Target, cofilin from Lingula unguis: MSSGVKVLEECLTAYNDIKKNKKYVYVIFKIVDHNGKALSAISVDRTSCSTGQKDQDEQGKAYQEFLDYLRDTEEKRECCYALFDYGYTQENSTWKNSVIFFSWNPENAIIKQKMLYTASVKDFVAKLEGIGKTIQANSMDDVAESTVKAKCLKSSRAT

Starting design, a 64-residue minibinder: GPSDLSPRQVAFMRRFWRDVMENGEANEEGDRYYERLFVDELGEELWEDFMENFPEYREYLFLQ

The site centred on a helical stretch of the target running from Ile111 to Ala119. Binder helices 1, 3 and 4 surrounded the target's Ile111 and Met115 with hydrophobic side chains, while the end of helix 1 and the following loop met target Lys112. From helix 2, binder Glu28 and Asp31 formed salt bridges with target Arg77. All structures and effects on binding here were computed predictions, not measurements.

When R58Y was introduced into the starting design, predicted binding improved greatly. In binder helix 4, Arg58 had rested against target Thr118 and Ala119. Tyr58 kept both contacts and added hydrogen bonds to the backbone of target Met1 and Ala119, so a ring tipped with a hydroxyl seemed well suited to this spot. Binder Trp17 also gained a hydrogen bond to the backbone of target Met115, and binder Arg18 reached target Met1. This variant became the running best.

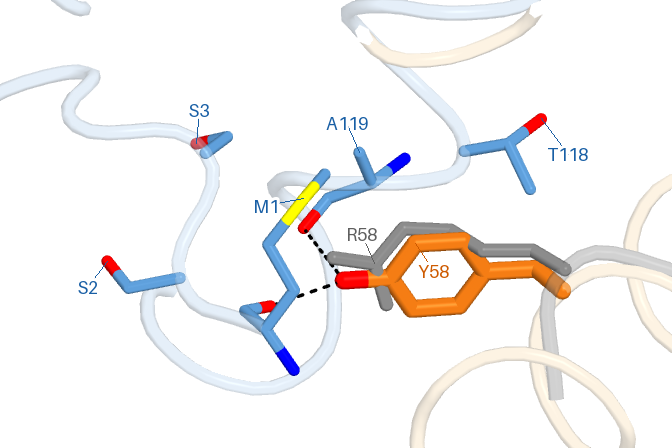
R58Y beside target Met1, Thr118 and Ala119, with the old side chain gray, the new one orange and target residues blue. The close-ups each come from a single predicted structure, whose polar contacts are dashed; a bond that most other predictions lack is treated as absent in the text.

With R18M/D31P applied, binding was predicted to be sharply reduced. The variant could not be placed reliably on the target, so its contacts could not be read. Binder Asp31 had paired with target Arg77 and hydrogen-bonded to the backbone of target Ile111. A proline side chain can do neither and may distort helix 2, although its effect could not be separated from that of replacing binder Arg18.

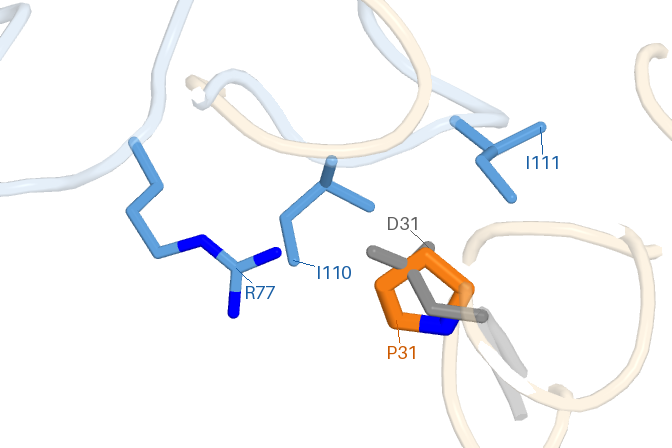
D31P near target Arg77, Ile110 and Ile111, with the variant laid onto the earlier design's pose.

In the event of P55S, affinity was expected to stay about where it was. Binder Pro55 had leaned on target Gln136, whereas serine only grazed that residue and target Thr118. The proline contact apparently contributed little, and the mutation was not kept.

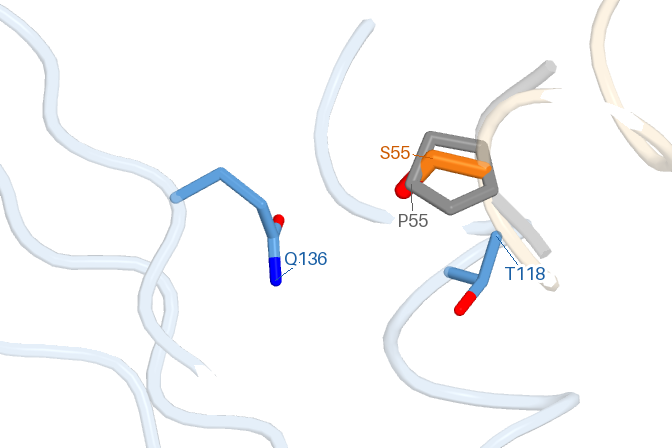
P55S beside target Thr118 and Gln136.

One would have expected the F16M/D31Y variant, compared with the running best, to bind much more weakly. Binder Tyr31 lay against target Arg77, Ala109 and Ile110, but lacked aspartate's salt bridge and its hydrogen bond to the target Ile111 backbone. Binder Met16 hardly reached target Met115, which phenylalanine had covered. Trading a well-placed carboxylate for a bulky ring was a plausible cause, though this pair isolated neither mutation.

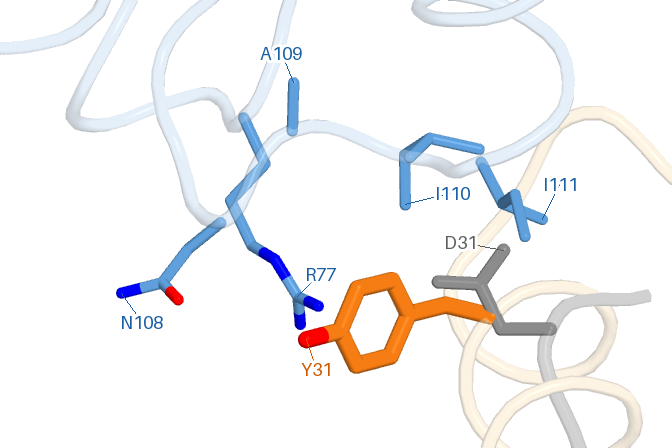
D31Y among target Arg77, Ala109, Ile110 and Ile111.

With F62M introduced, the computed affinity held roughly steady. Methionine preserved binder Phe62's contact with target Met1, but not the backbone hydrogen bond between them. Binder Trp17 also lost its bond to target Met115, while the backbones of binder Val20 and Met51 gained bonds to target Lys112 and Lys114, respectively. These shifts may have balanced out, and Phe62 stayed.

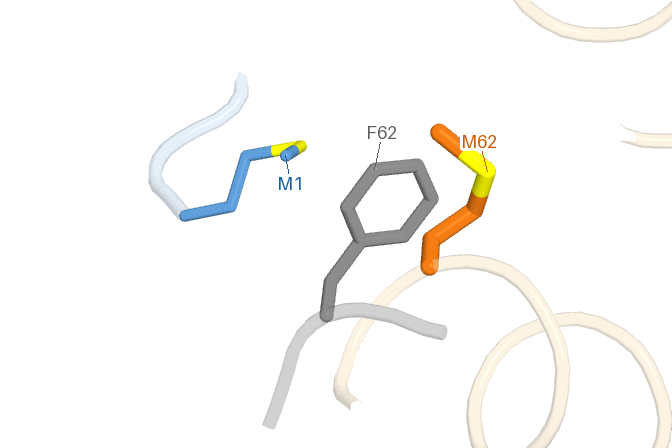
F62M beside target Met1.

When W47Y was introduced into the running best, modelled binding declined. Trp47 in binder helix 3 had pressed against target Ile111, which the smaller tyrosine scarcely reached. The broad indole ring probably shielded this hydrophobic residue better, and a new contact to it from binder Phe16 did not make up the difference.

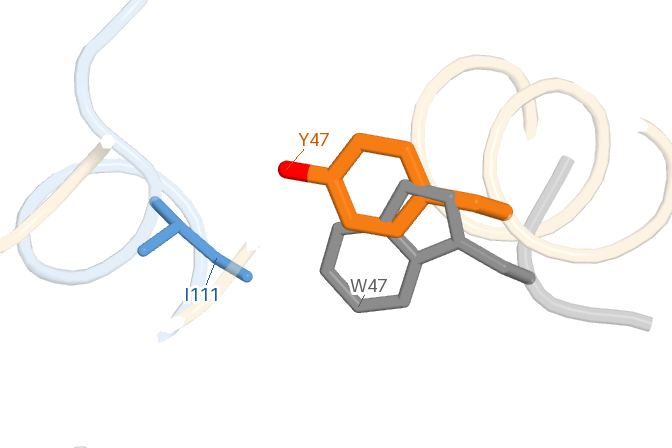
W47Y beside target Ile111.

With R18E/E25Y applied, predicted binding was reduced. Binder Arg18 had lain along target Met1, and the shorter glutamate largely gave up that contact. Binder position 25 stayed at the fringe of target Lys112 with either side chain, so the ring added little. Binder Met21 also lost touch with target Met1 and Ala119, suggesting a looser fit of helix 1 that could not be assigned to either mutation.

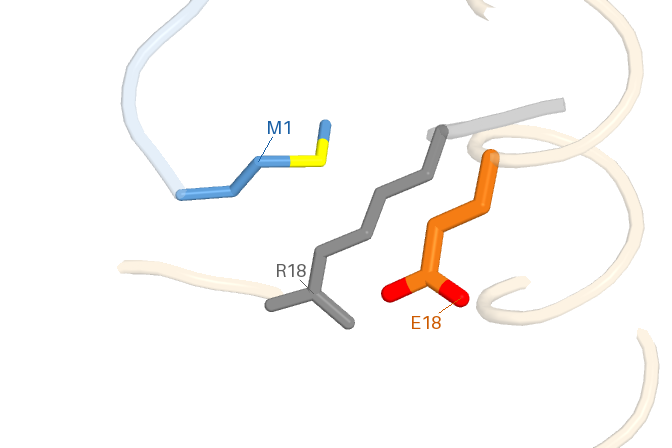
R18E beside target Met1.

In the event of A26L/F62A, affinity was expected to decrease. Leu26 in the binder loop kept alanine's contact with target Lys112 and extended to target Leu39. Binder Ala62, however, lost the backbone hydrogen bond and nearly all contact with target Met1. Since methionine had been tolerated at 62, that position may need some bulk, but the leucine could also have been responsible.

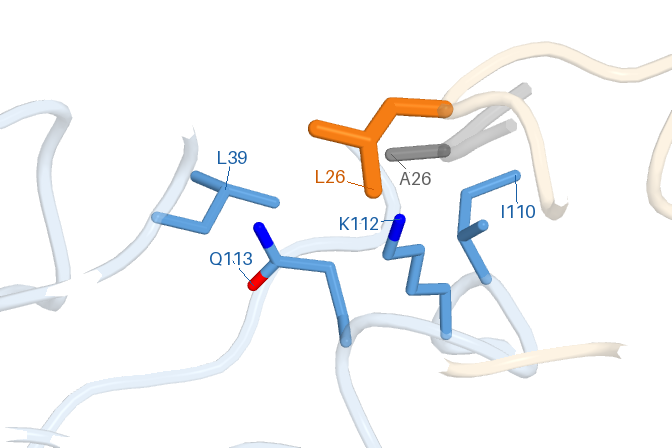
A26L near target Leu39, Ile110 and Lys112.

One would have expected the M21K/E28Y/P55N variant to bind far more weakly than the running best. Binder Met21 had nestled among target Met1, Ser3, Met115, Leu116 and Ala119. Of these, lysine retained only Ser3, though its backbone still bonded to target Lys112. Binder Tyr28 forfeited the salt bridge to target Arg77, while binder Asn55 added hydrogen bonds to target Thr118 and Gln136. Putting a charge in a largely nonpolar patch and removing an ion pair probably outweighed those additions.

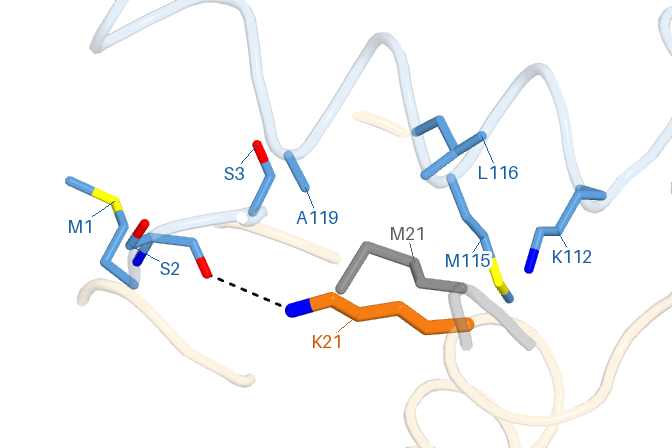
M21K among target Met1, Ser3, Lys112, Met115, Leu116 and Ala119.

With N27Y introduced, the modelled affinity fell. Asn27 in the binder loop had only brushed target Ile110, and tyrosine found no lasting partner. Its neighbours suffered, however: binder Ala26 lost target Lys112, and binder Glu28 lost its salt bridge to target Arg77. The asparagine may therefore have helped shape the turn into helix 2.

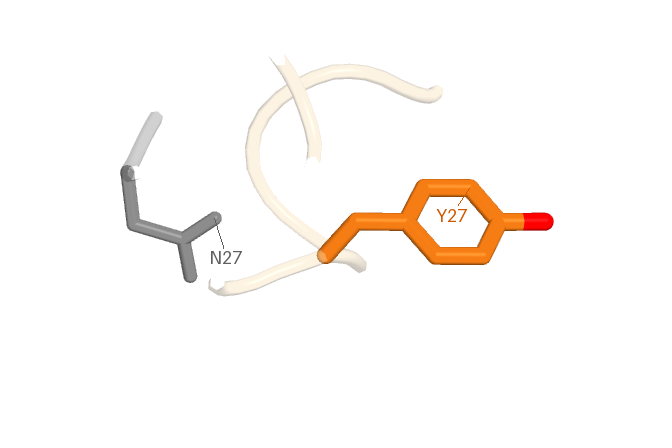
N27Y with the old binder laid onto the new pose and no target residue close enough to draw.

When W17Y/E22I was introduced into the running best, predicted binding improved. Binder Tyr17 remained against target Met115 but lacked tryptophan's hydrogen bond to that backbone and its contact with target Thr118. Binder Glu22 had only skimmed target Lys112, and Ile22 made no consistent contact. Elsewhere, the backbones of binder Val20 and Met51 gained bonds to target Lys112 and Lys114. Those bonds had appeared before without benefit, so the contacts did not clearly explain the gain. Both mutations were carried forward alongside R58Y.

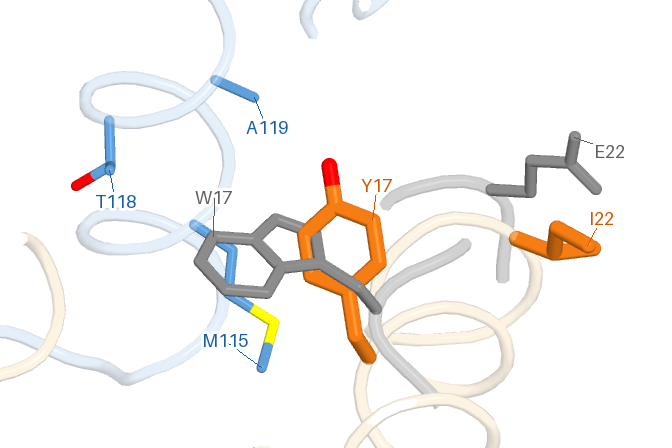
W17Y/E22I with target Met115, Thr118 and Ala119.

With G24Q/F54K applied, computed binding was greatly reduced. Binder Lys54 still met target Lys114 and Thr118 but lost phenylalanine's contact with target Met115, and it brought a positive charge near the target lysine. Binder Gln24 added contacts with target Lys112, while binder Val20 lost its hydrogen bond to that residue and binder Ala26 lost touch with it. Either poorer coverage of the methionine or a loop strained by losing glycine could have accounted for the drop.

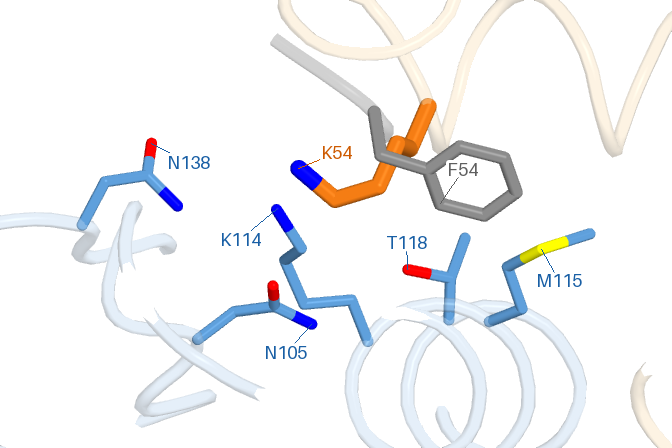
F54K beside target Lys114, Met115 and Thr118.

In the event of E25D/E52H/Y58N, affinity was predicted to decrease. Binder Asp25 remained marginal to target Lys112, and binder His52 replaced a like-charge encounter with target Glu107 by a hydrogen bond. Binder Asn58 kept target Thr118 but lost tyrosine's contact with target Ala119 and its bond to the target Met1 backbone. Binder Trp47 also slipped off target Ile111. Given the effect of R58Y alone, the shorter reach at 58 was the likeliest cause.

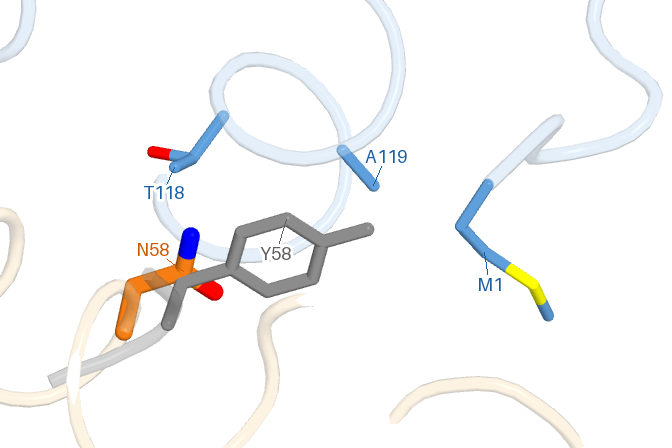
Y58N beside target Met1, Thr118 and Ala119.

One would have expected the M21L variant, compared with the running best, to bind much more weakly. Binder Leu21 nevertheless kept methionine's contacts with target Met115 and Leu116 and its backbone bond to target Lys112, and it also reached target Met1. Binder Glu28 lost some contact with target Arg77, while binder Phe54 gained target Ile111. These small changes did not explain so large a loss.

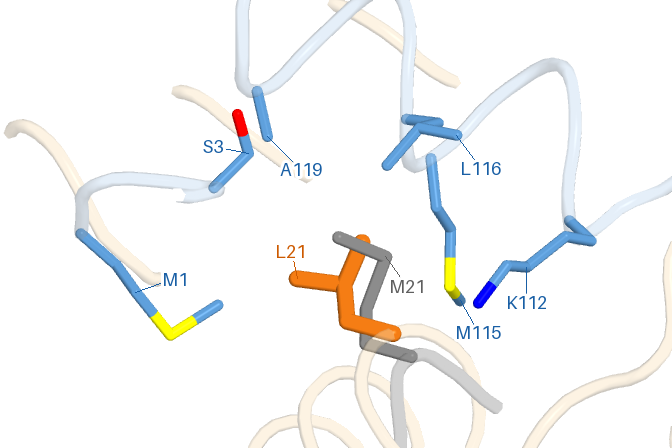
M21L among target Met1, Lys112, Met115 and Leu116.

With M21L/F54L/E59D introduced, the predicted affinity rose. Binder Glu59 had lacked a stable partner, but Asp59 formed a salt bridge with target Lys122, against which binder Leu63 also settled. Binder Leu54 preserved phenylalanine's contacts with target Lys114, Met115 and Thr118. Binder Leu21 held target Lys112 and Leu116 but left target Met115, whose backbone gained a hydrogen bond from binder Tyr17. Since M21L alone had fared poorly, F54L, E59D or both evidently offset or altered its effect, perhaps through the new salt bridge. All three mutations entered the running best.

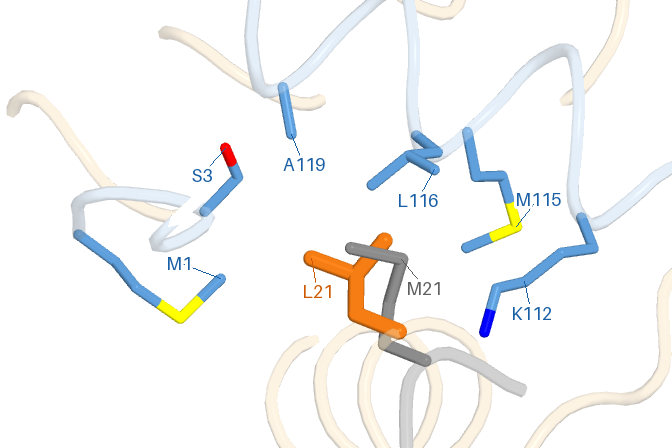
M21L, as part of M21L/F54L/E59D, near target Lys112, Met115 and Leu116.

When E35A was introduced into the running best, modelled binding held about steady. In binder helix 2, both glutamate and alanine sat at the very edge of contact with target Ile111. This acid seemed to contribute little to the interface, and the mutation was not adopted.

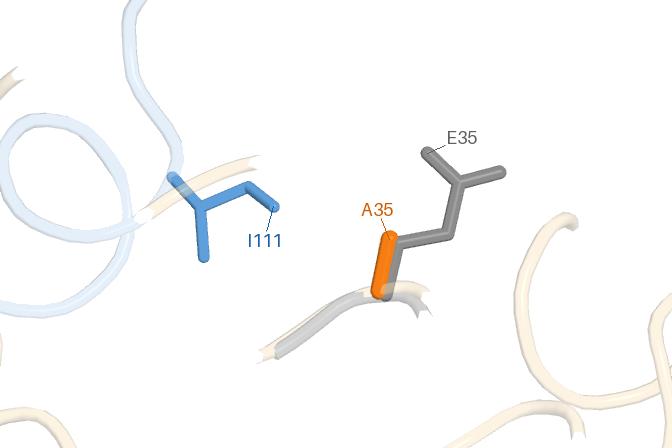
E35A near target Ile111.

With F16M applied, binding was predicted to be roughly maintained, and Phe16 was retained. Binder Met16 covered target Met115 as the ring had, so either hydrophobic side chain appeared adequate. This pointed to D31Y as the main liability in F16M/D31Y, although the surrounding binder sequence had since changed.

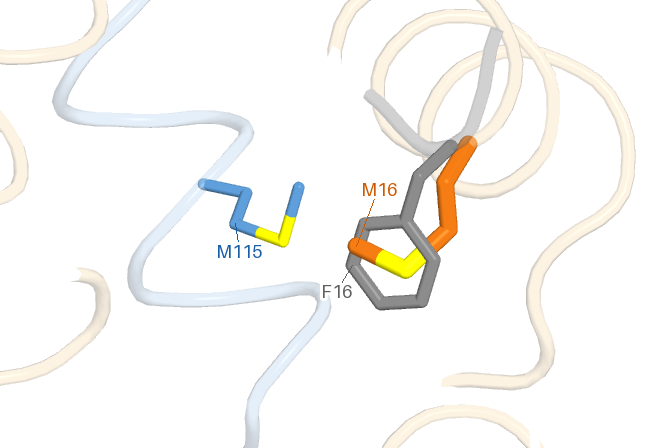
F16M beside target Met115.

The best design overall carried W17Y/M21L/E22I/F54L/R58Y/E59D. Its interface was modelled with confidence, and it was predicted to bind far better than the start.

Final design: GPSDLSPRQVAFMRRFYRDVLINGEANEEGDRYYERLFVDELGEELWEDFMENLPEYYDYLFLQ

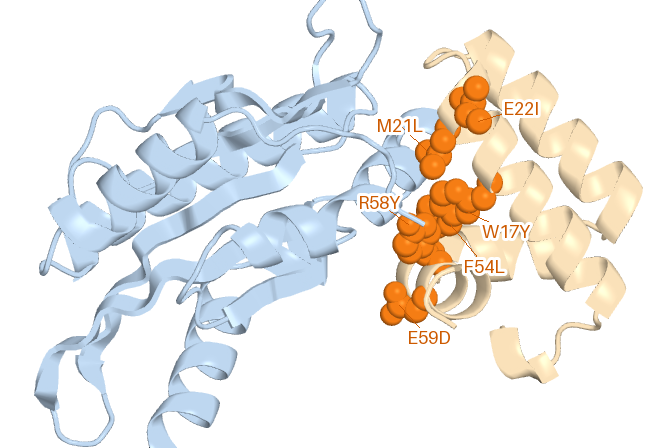
The final complex, with the target pale blue, the binder pale orange and side chains that differ from the start as orange spheres.

Taken together, the predictions favored hydrophobic cover over target Ile111 and Met115, supplied by binder Phe16, Tyr17, Val20, Trp47, Phe50, Met51 and Leu54. The clearest single gain was tyrosine at binder position 58, long enough to lie across target Thr118 and Ala119 and bond to the target Met1 backbone. Around this core, the favored design set acids against the target's basic residues, with binder Glu28 and Asp31 facing Arg77 and binder Asp59 facing Lys122. It also held target Lys112 through the backbone of binder residues 20, 21 and 24, and kept a large nonpolar side chain at binder position 62.

Within the binder, methionine at 16 or 62, serine at 55 and alanine at 35 made little predicted difference. The predictions disfavored tyrosine at 27 or 47, and accepted leucine at 21 only in the company of F54L/E59D. With less certainty, because the mutations came in groups, they also argued against removing the acids at 28 and 31, shortening the side chains at 58 and 62, and placing lysine at the hydrophobic positions 21 and 54.